# Fitting a minibinder to a PqqD family protein

The starting design is a 63-residue minibinder that rests two helices against a PqqD family protein from Xanthomonadaceae. Beyond the helices, a short binder strand pairs with a target strand, and a loop continues onto the target's helices.

Target sequence: MTVTTQSVTLASKVVASDDVLMQAVGDEVVLLDLASERYFGLDPVGTRIWELLPEREDLAAIHLALCDEFAAEPSRIEQDLLSLVQTLSEAGLVKVA

Starting binder sequence: SERRRREEFIILLELLGEVLIEMYKSGKISEEKFDRIMDRLFAYIEIDVPIEAILSRFPADRQ

This is the structural model for those sequences.
């Protein structure tokens, strides 16, 4: 069975799904997806990526921002960004265009 | 610490509950959906069952 969702790349545009609620305290975040009625926790890096989604045009721009904010190698940041977005997409928390 | 993380998690769930109450009052979610979501919220608070976690792999301590 072929997955109908397109592959996530740095050219992808990613937005939060319409019915996802978010609350943050400190560097902890909880998301509630009203559509699936599921609750999710994000770690601090995931939280930062979530915050950047509405602020940047695509994942390439988010990757650049993360490279400025974190000391990890740019290729590791890219790999982990794409993996995290794929996980968010599979959970229904984001839409990928 | 782990205790502080747990306390912050409970605060986050309580804040979500306040938002859900306002959405219900304004008619944005049905009573049935509100009840199901709130029952799960309450269970997470009382039973200490961990919610689903989405974790990154690169270090956060450099931020």
């Amino acid at each position: 069975m072929t997955v109908t969702t397109q592959s996530v790349t740095l050219a992808s545009k990613v937005v939060a799904s319409d019915d996802v609620l978010m609350q943050a305290v400190g560097d902890e975040v909880v998301l509630l997806d009203l559509a699936s009625e599921r609750y999710f926790g994000l770690d601090p890096v995931g939280t930062r990526i979530w915050e950047l989604l509405p602020e940047r045009e695509d994942l390439a721009a988010i990757h650049l921002a993360l490279c400025d904010e974190f000391a990890a190698e740019p290729s590791r940041i890219e790999q982990d960004l794409l993996s995290l977005v794929q996980t968010l997409s599979e959970a229904g928390l984001v839409k990928v265009a | 610490s782990e205790r502080r993380r747990r306390e912050e998690f409970i605060i986050l769930l309580e804040l979500l509950g306040e938002v859900l109450i306002e959405m219900y009052k304004s008619g944005k979610i049905s009573e049935e959906k509100f009840d199901r979501i709130m029952d799960r919220l309450f269970a997470y608070i009382e039973i200490d069952v961990p919610i689903e976690a989405i974790l990154s792999r690169f270090p956060a301590d450099r931020q």

The binder's first helix covers target Q23, V25, V30 and L32, while its second lies over target E37 and Y39. Binder E52 and I54 form backbone hydrogen bonds with target G41, and binder F58 sits among target V45, F70 and I77.

All structures and outcomes here are computed predictions, with no experimental check. Each variant makes substitutions in the best design so far and is compared with it, and substituted positions always belong to the binder.

## The second helix and the paired strand

What does R to H at position 40 do?

Prediction: Computed binding goes down. From the second helix, arginine hydrogen bonds to the backbone of target E37, whereas histidine only grazes target E37 and Y39. The shorter side chain probably lacks the reach for that bond.

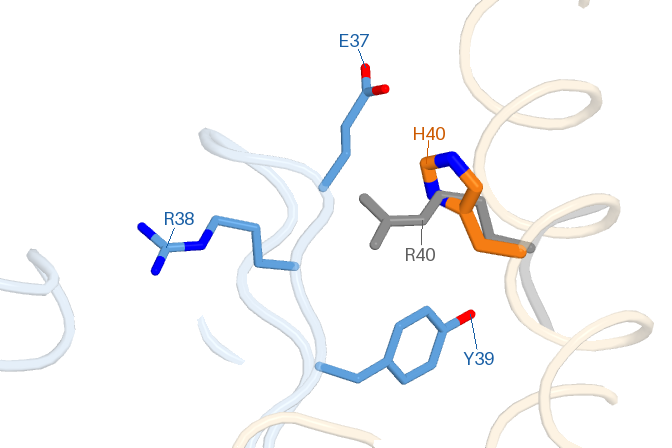
R to H at position 40 beside target E37, R38 and Y39, with the old side chain gray, the new one orange and target residues blue. In every panel, a dashed line is a polar contact in that particular model; only those that persist from model to model count as bonds in the text.

How does E to S at position 52, in the strand, fare?

Prediction: It is inferior by the score. Glutamate forms a salt bridge with target R38, lies against target F40 and pairs its backbone with target G41. Serine keeps only a faint contact with that glycine, suggesting that the larger, charged side chain helps hold the strand in place.

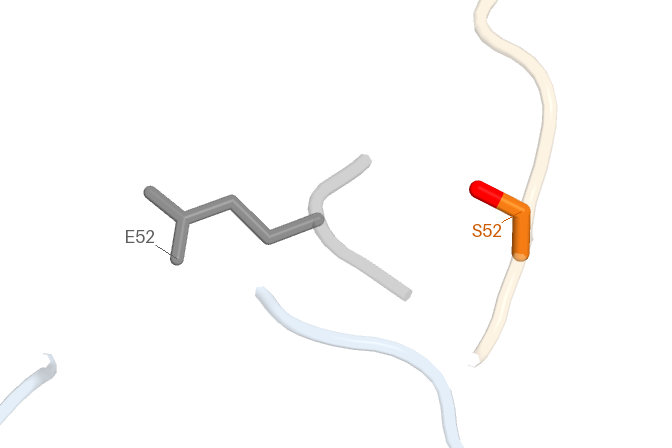
E to S at position 52, with the old binder overlaid on the new pose and no target residue near enough to draw.

What about I to Q at position 37 with E to M at position 52?

Prediction: Computed binding goes down sharply. The binder cannot be placed reliably, so its new contacts are unknown. Glutamine brings a polar group to where isoleucine meets target L32 and Y39, and methionine cannot form the salt bridge with target R38. Either loss could contribute.

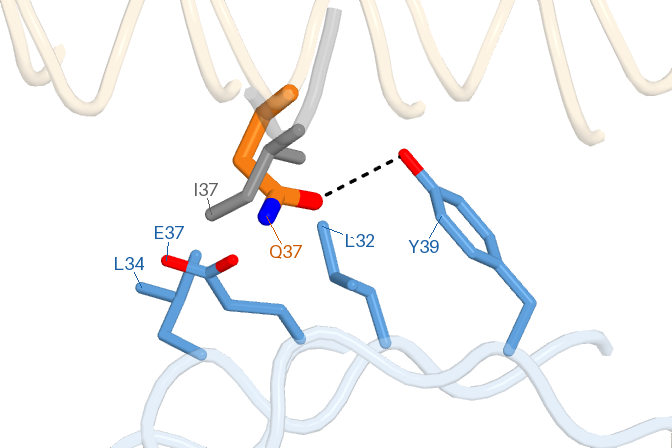
I to Q at position 37, with target L32, L34, E37 and Y39.

## The helices across the target's sheet

What follows from L to P at position 16 and E to D at position 52?

Prediction: This variant is far inferior by the score, and its placement is uncertain. Binder L16 normally touches target Q23, V30, L32 and Y39. Proline lacks the backbone hydrogen needed for helical bonding and may distort the first helix, while aspartate keeps the strand's charge but shortens its reach.

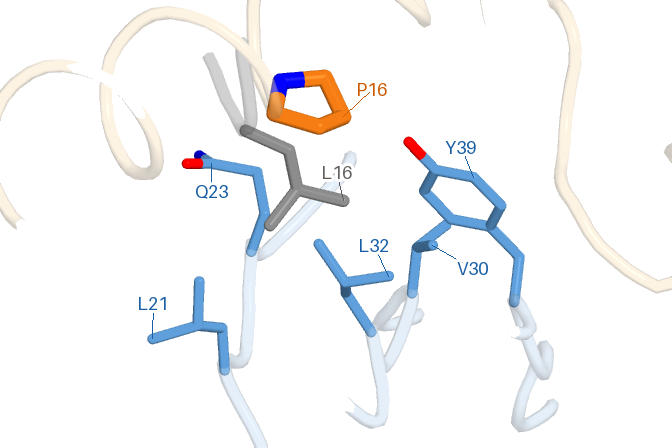
L to P at position 16, with target L21, Q23, V30, L32 and Y39.

How do M to E at position 23, I to M at position 51 and E to L at position 52 fare together?

Prediction: Computed binding goes down a long way, and no dependable complex emerges. The substitutions put a charge where methionine meets target L21 and L34, reshape the contact with target Y39 and F40, and remove the partner of target R38. Their effects cannot be separated.

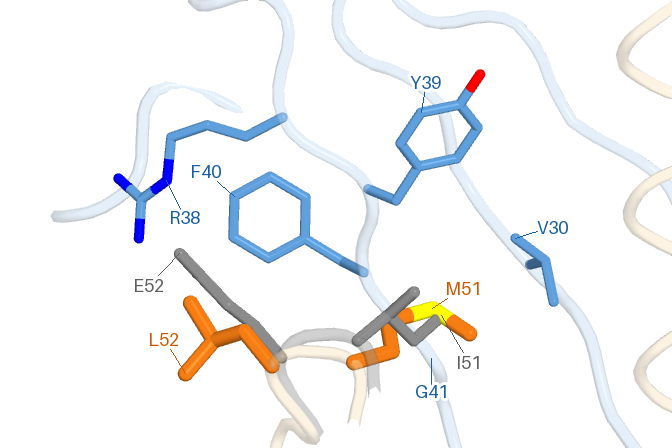
E to L at position 52 and I to M at position 51, with target V30, R38, Y39, F40 and G41.

What happens with E to R at position 8, R to Y at position 40 and F to W at position 58?

Prediction: The result is much inferior by the score, with no trustworthy arrangement to inspect. In principle, arginine at position 8 relieves repulsion from target E28. Any benefit may be outweighed by losing binder R40 or by crowding the site around target V45 and F70 with a larger ring.

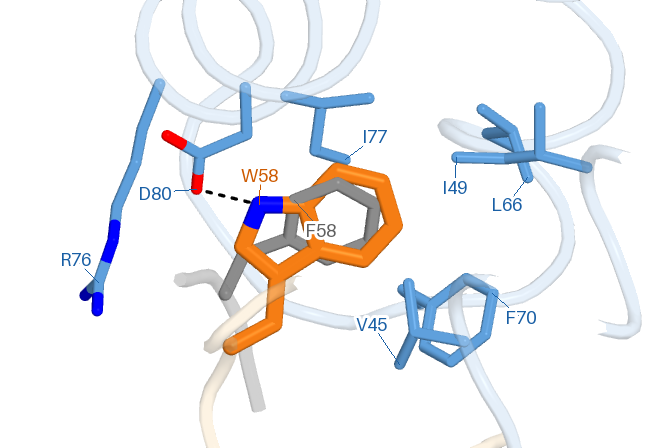
F to W at position 58, with target residues including V45, L66, F70 and I77.

What does F to W at position 9 do?

Prediction: Computed binding goes up, making this the best design so far. Phenylalanine contacts only target V30. Tryptophan keeps that contact, extends to target G41 and L42, and hydrogen bonds to target E28. Its broader ring and hydrogen bond donor seem to suit a hydrophobic patch with an acidic edge.

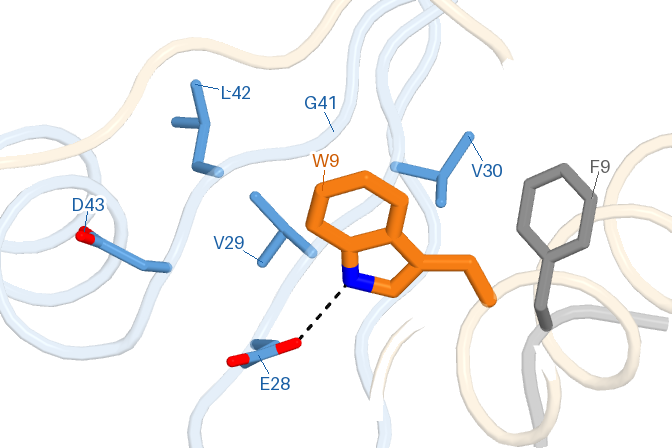
F to W at position 9, with target E28, V29, V30, G41, L42 and D43.

How about I to L at position 37 and Y to I at position 44, both in the second helix?

Prediction: The pair is superior by the score, and both substitutions are carried forward. Leucine reaches target L32, which isoleucine no longer touches in the tryptophan design, and keeps the backbone hydrogen bond to target Y39. The new isoleucine at position 44 still rests on that tyrosine. A snugger hydrophobic fit is plausible, though neither substitution is tested alone.

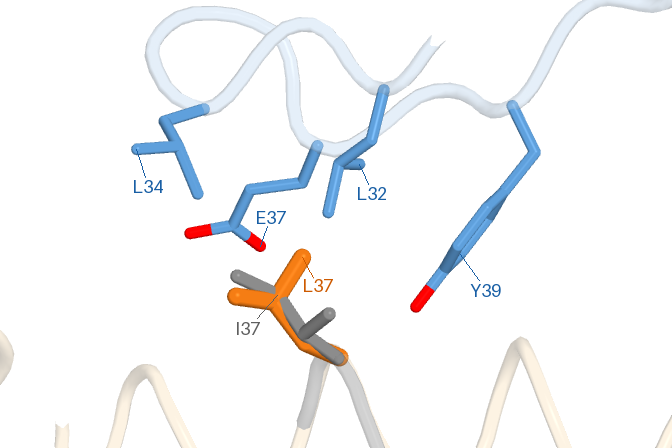
I to L at position 37, with target L32, L34, E37 and Y39.

## The loop, the strand and the first helix

What comes of R to Q at position 57, F to L at position 58 and P to D at position 59?

Prediction: Computed binding is essentially unchanged, and the variant is not kept. Leucine holds on to target V45, I77 and D80, trading target F70 and A72 for R76. A backbone hydrogen bond to target D80 shifts from position 58 to 57, and the aspartate finds no lasting partner. These exchanges may roughly cancel.

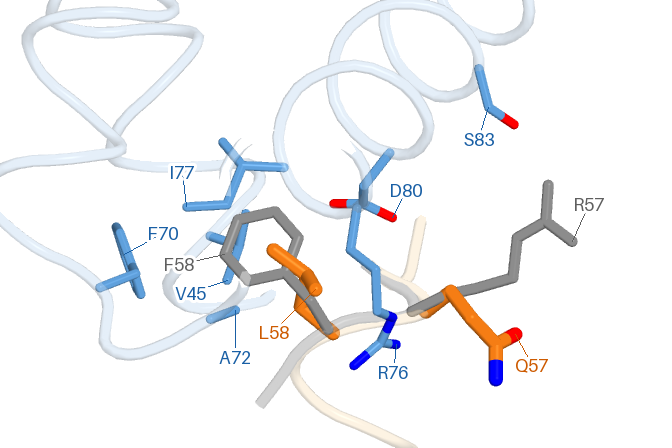
F to L at position 58 and R to Q at position 57, with target residues including V45, F70, R76, I77 and D80.

What do L to W at position 12 and R to F at position 57 do?

Prediction: Computed binding goes down steeply. Leucine spans target Q23 to V25 and E28 to V30, but tryptophan touches only target Q23 and V25. Phenylalanine settles against target D80, which arginine only brushes. The lost contacts suggest that tryptophan is too bulky here, although the loop substitution may share the blame.

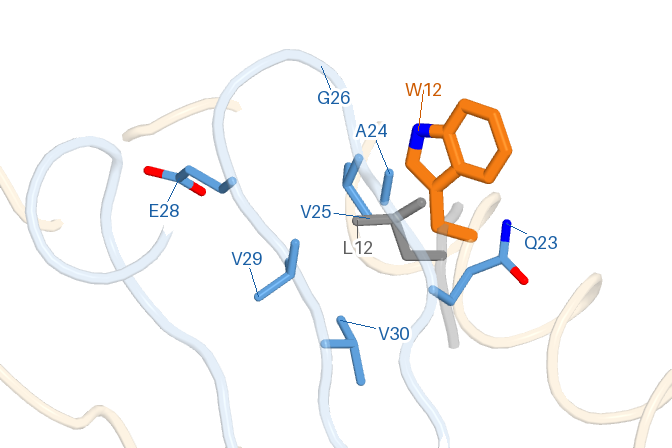
L to W at position 12, with target residues including Q23, V25, E28 and V30.

What is the effect of R to Y at position 40, L to Y at position 41 and E to F at position 52?

Prediction: By the score, this variant is far inferior. Position 40 loses its hydrogen bond to target E37, and position 41 nearly loses touch with target Y39. Phenylalanine lies against target R38 and F40 and even adds backbone pairing with target Y39, but the salt bridge is gone. Aromatic surface appears not to make up for these losses.

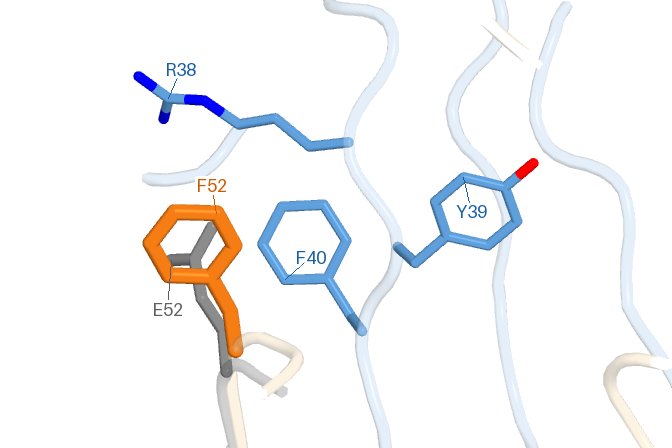
E to F at position 52, with target R38, Y39 and F40.

How do R to M at position 40 and I to K at position 54 fare?

Prediction: Computed binding goes down by a wide margin. Isoleucine nestles among target F40, L42, L84, T87 and L88, with backbone bonds to target G41 and D43. Lysine retains only the contact with target L42, probably because its charge is costly to bury. Methionine also gives up the hydrogen bond to target E37.

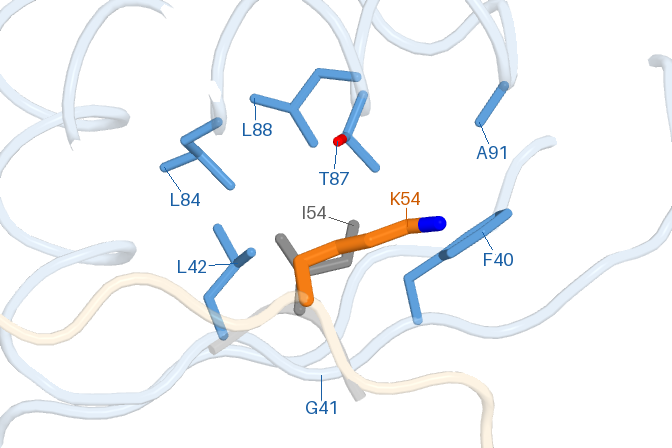
I to K at position 54, with target residues including F40, L42, L84, T87 and L88.

What about E to V at position 8, L to G at position 12 and F to L at position 58?

Prediction: The combination is superior by the score and becomes the best design so far. Valine removes a negative charge near target D27 and E28 and touches target V25, as binder I11 now does too. Glycine surrenders most of the contacts at position 12, while leucine at position 58 again trades target F70 and A72 for R76. Reduced repulsion is a plausible reason for the gain, but no substitution is isolated, and the contacts do not explain why glycine is tolerated.

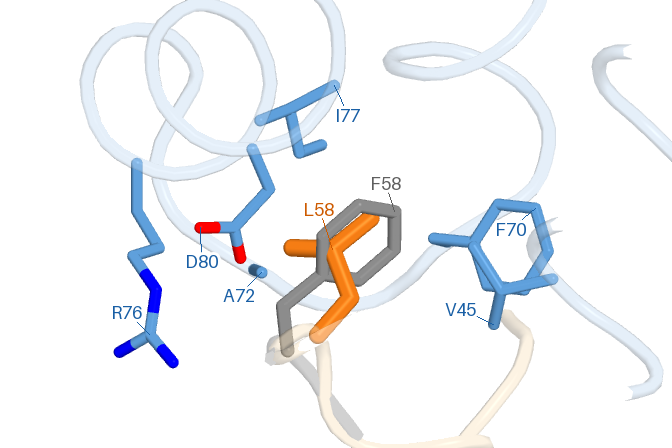
F to L at position 58, with target V45, F70, A72, R76, I77 and D80.

## Around target Y39 and G41

What follows from R to H at position 5, L to N at position 13 and E to I at position 52?

Prediction: Computed binding goes down greatly, and the binder's location becomes uncertain. Binder R5 has little contact to lose. Likelier causes are a polar asparagine where leucine covers target V30 and Y39, and the missing charge opposite target R38.

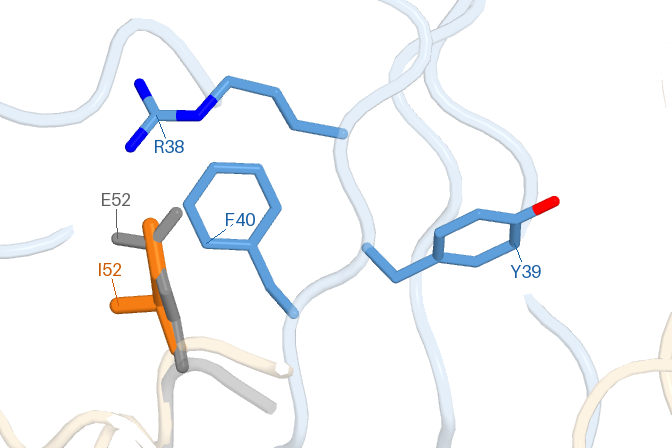
E to I at position 52, with target R38, Y39 and F40.

What happens with W to Y at position 9, K to E at position 25 and L to F at position 58?

Prediction: The variant is about level by the score and is not adopted. Tyrosine covers the same patch as tryptophan and keeps a hydrogen bond to the backbone of target L42, though it loses the one to target E28. Position 25 makes no lasting contact either way, and phenylalanine regains target F70 and A72 at the expense of R76.

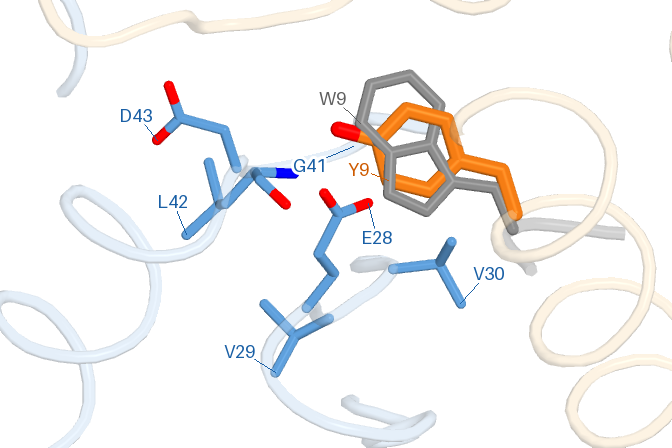
W to Y at position 9, with target E28, V29, V30, G41, L42 and D43.

What does I to K at position 51, just before the strand, do?

Prediction: Computed binding goes down. Isoleucine leans on target Y39 and F40, whereas lysine finds no stable contact. Neighboring binder E52 also loses its backbone bond to target G41, so hydrophobic contact here probably helps seat the strand.

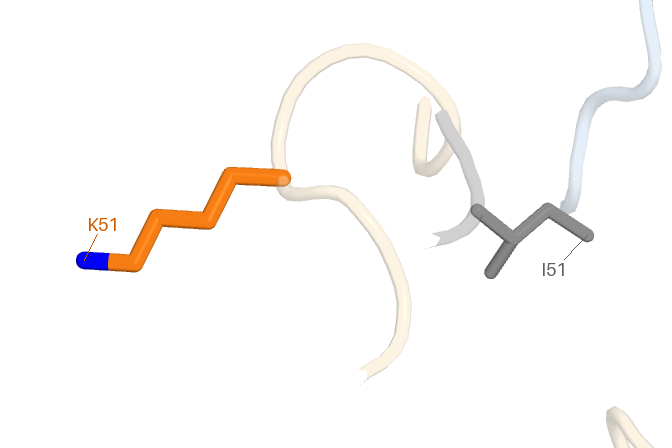
I to K at position 51, with the old binder overlaid on the new pose and no target residue near enough to draw.

How do W to V at position 9, K to H at position 33 and S to Y at position 56 fare?

Prediction: Together they are far inferior by the score. Valine keeps none of tryptophan's contacts, and histidine loses lysine's hydrogen bond to the backbone of target L34. Tyrosine gains target I49, D80 and L84 but drops a backbone bond to target D43. Losing the ring at position 9 is a likely contributor.

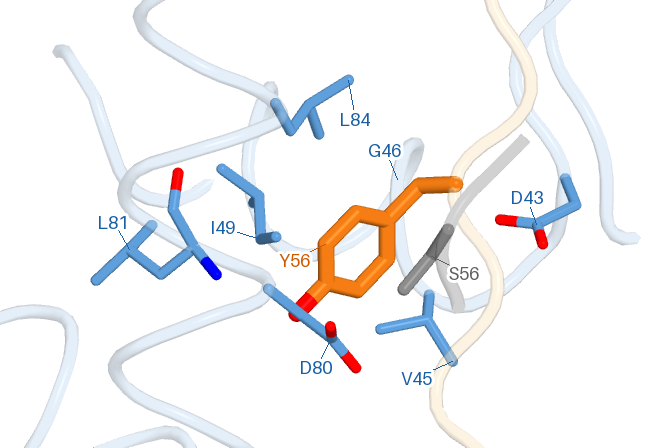
S to Y at position 56, with target residues including D43, V45, I49, D80 and L84.

## The interface as a whole

The best design overall carries E to V at position 8, F to W at position 9, L to G at position 12, I to L at position 37, Y to I at position 44 and F to L at position 58. It is far superior to the start by the score, and its interface is predicted with confidence.

Final binder sequence: SERRRREVWIIGLELLGEVLIEMYKSGKISEEKFDRLMDRLFAIIEIDVPIEAILSRLPADRQ

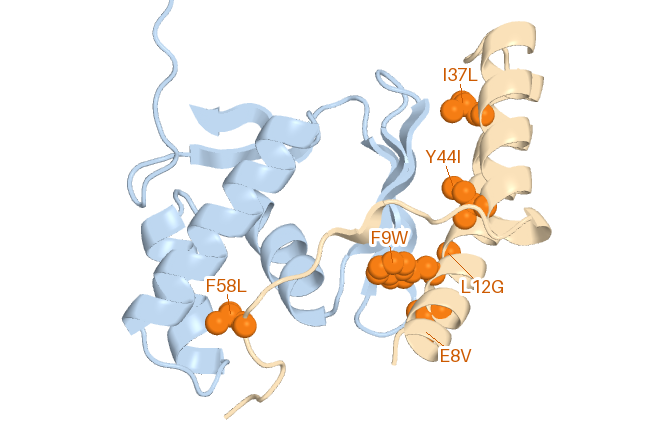
The final complex, with the target pale blue, the binder pale orange and side chains that differ from the start as orange spheres.

On the target's sheet, the predictions favor hydrophobic side chains at binder positions 13, 16, 37, 41 and 44, covering target V30, L32 and Y39. Position 9 is best served by a ring that can also hydrogen bond: tryptophan gives the only isolated gain, and tyrosine appears tolerated. Arginine is preferred at position 40, although it makes no steady contact in the final complex. Near target V25 and E28, valine at position 8 and glycine at position 12 are favored as part of a combination.

Along the strand, the predictions favor glutamate at position 52, opposite target R38, flanked by isoleucines at positions 51 and 54, with backbone pairing to target G41 intact. Every variant that replaces this glutamate lowers computed binding, though only serine is tested alone. In the loop, either leucine or phenylalanine seems to serve at position 58.

The predictions argue against lysine at position 51. Less certainly, since the evidence comes from combined substitutions, they also disfavor a charge at position 54, polar side chains at positions 13 and 37, proline at position 16, a bulky ring at position 12 and a small side chain at position 9.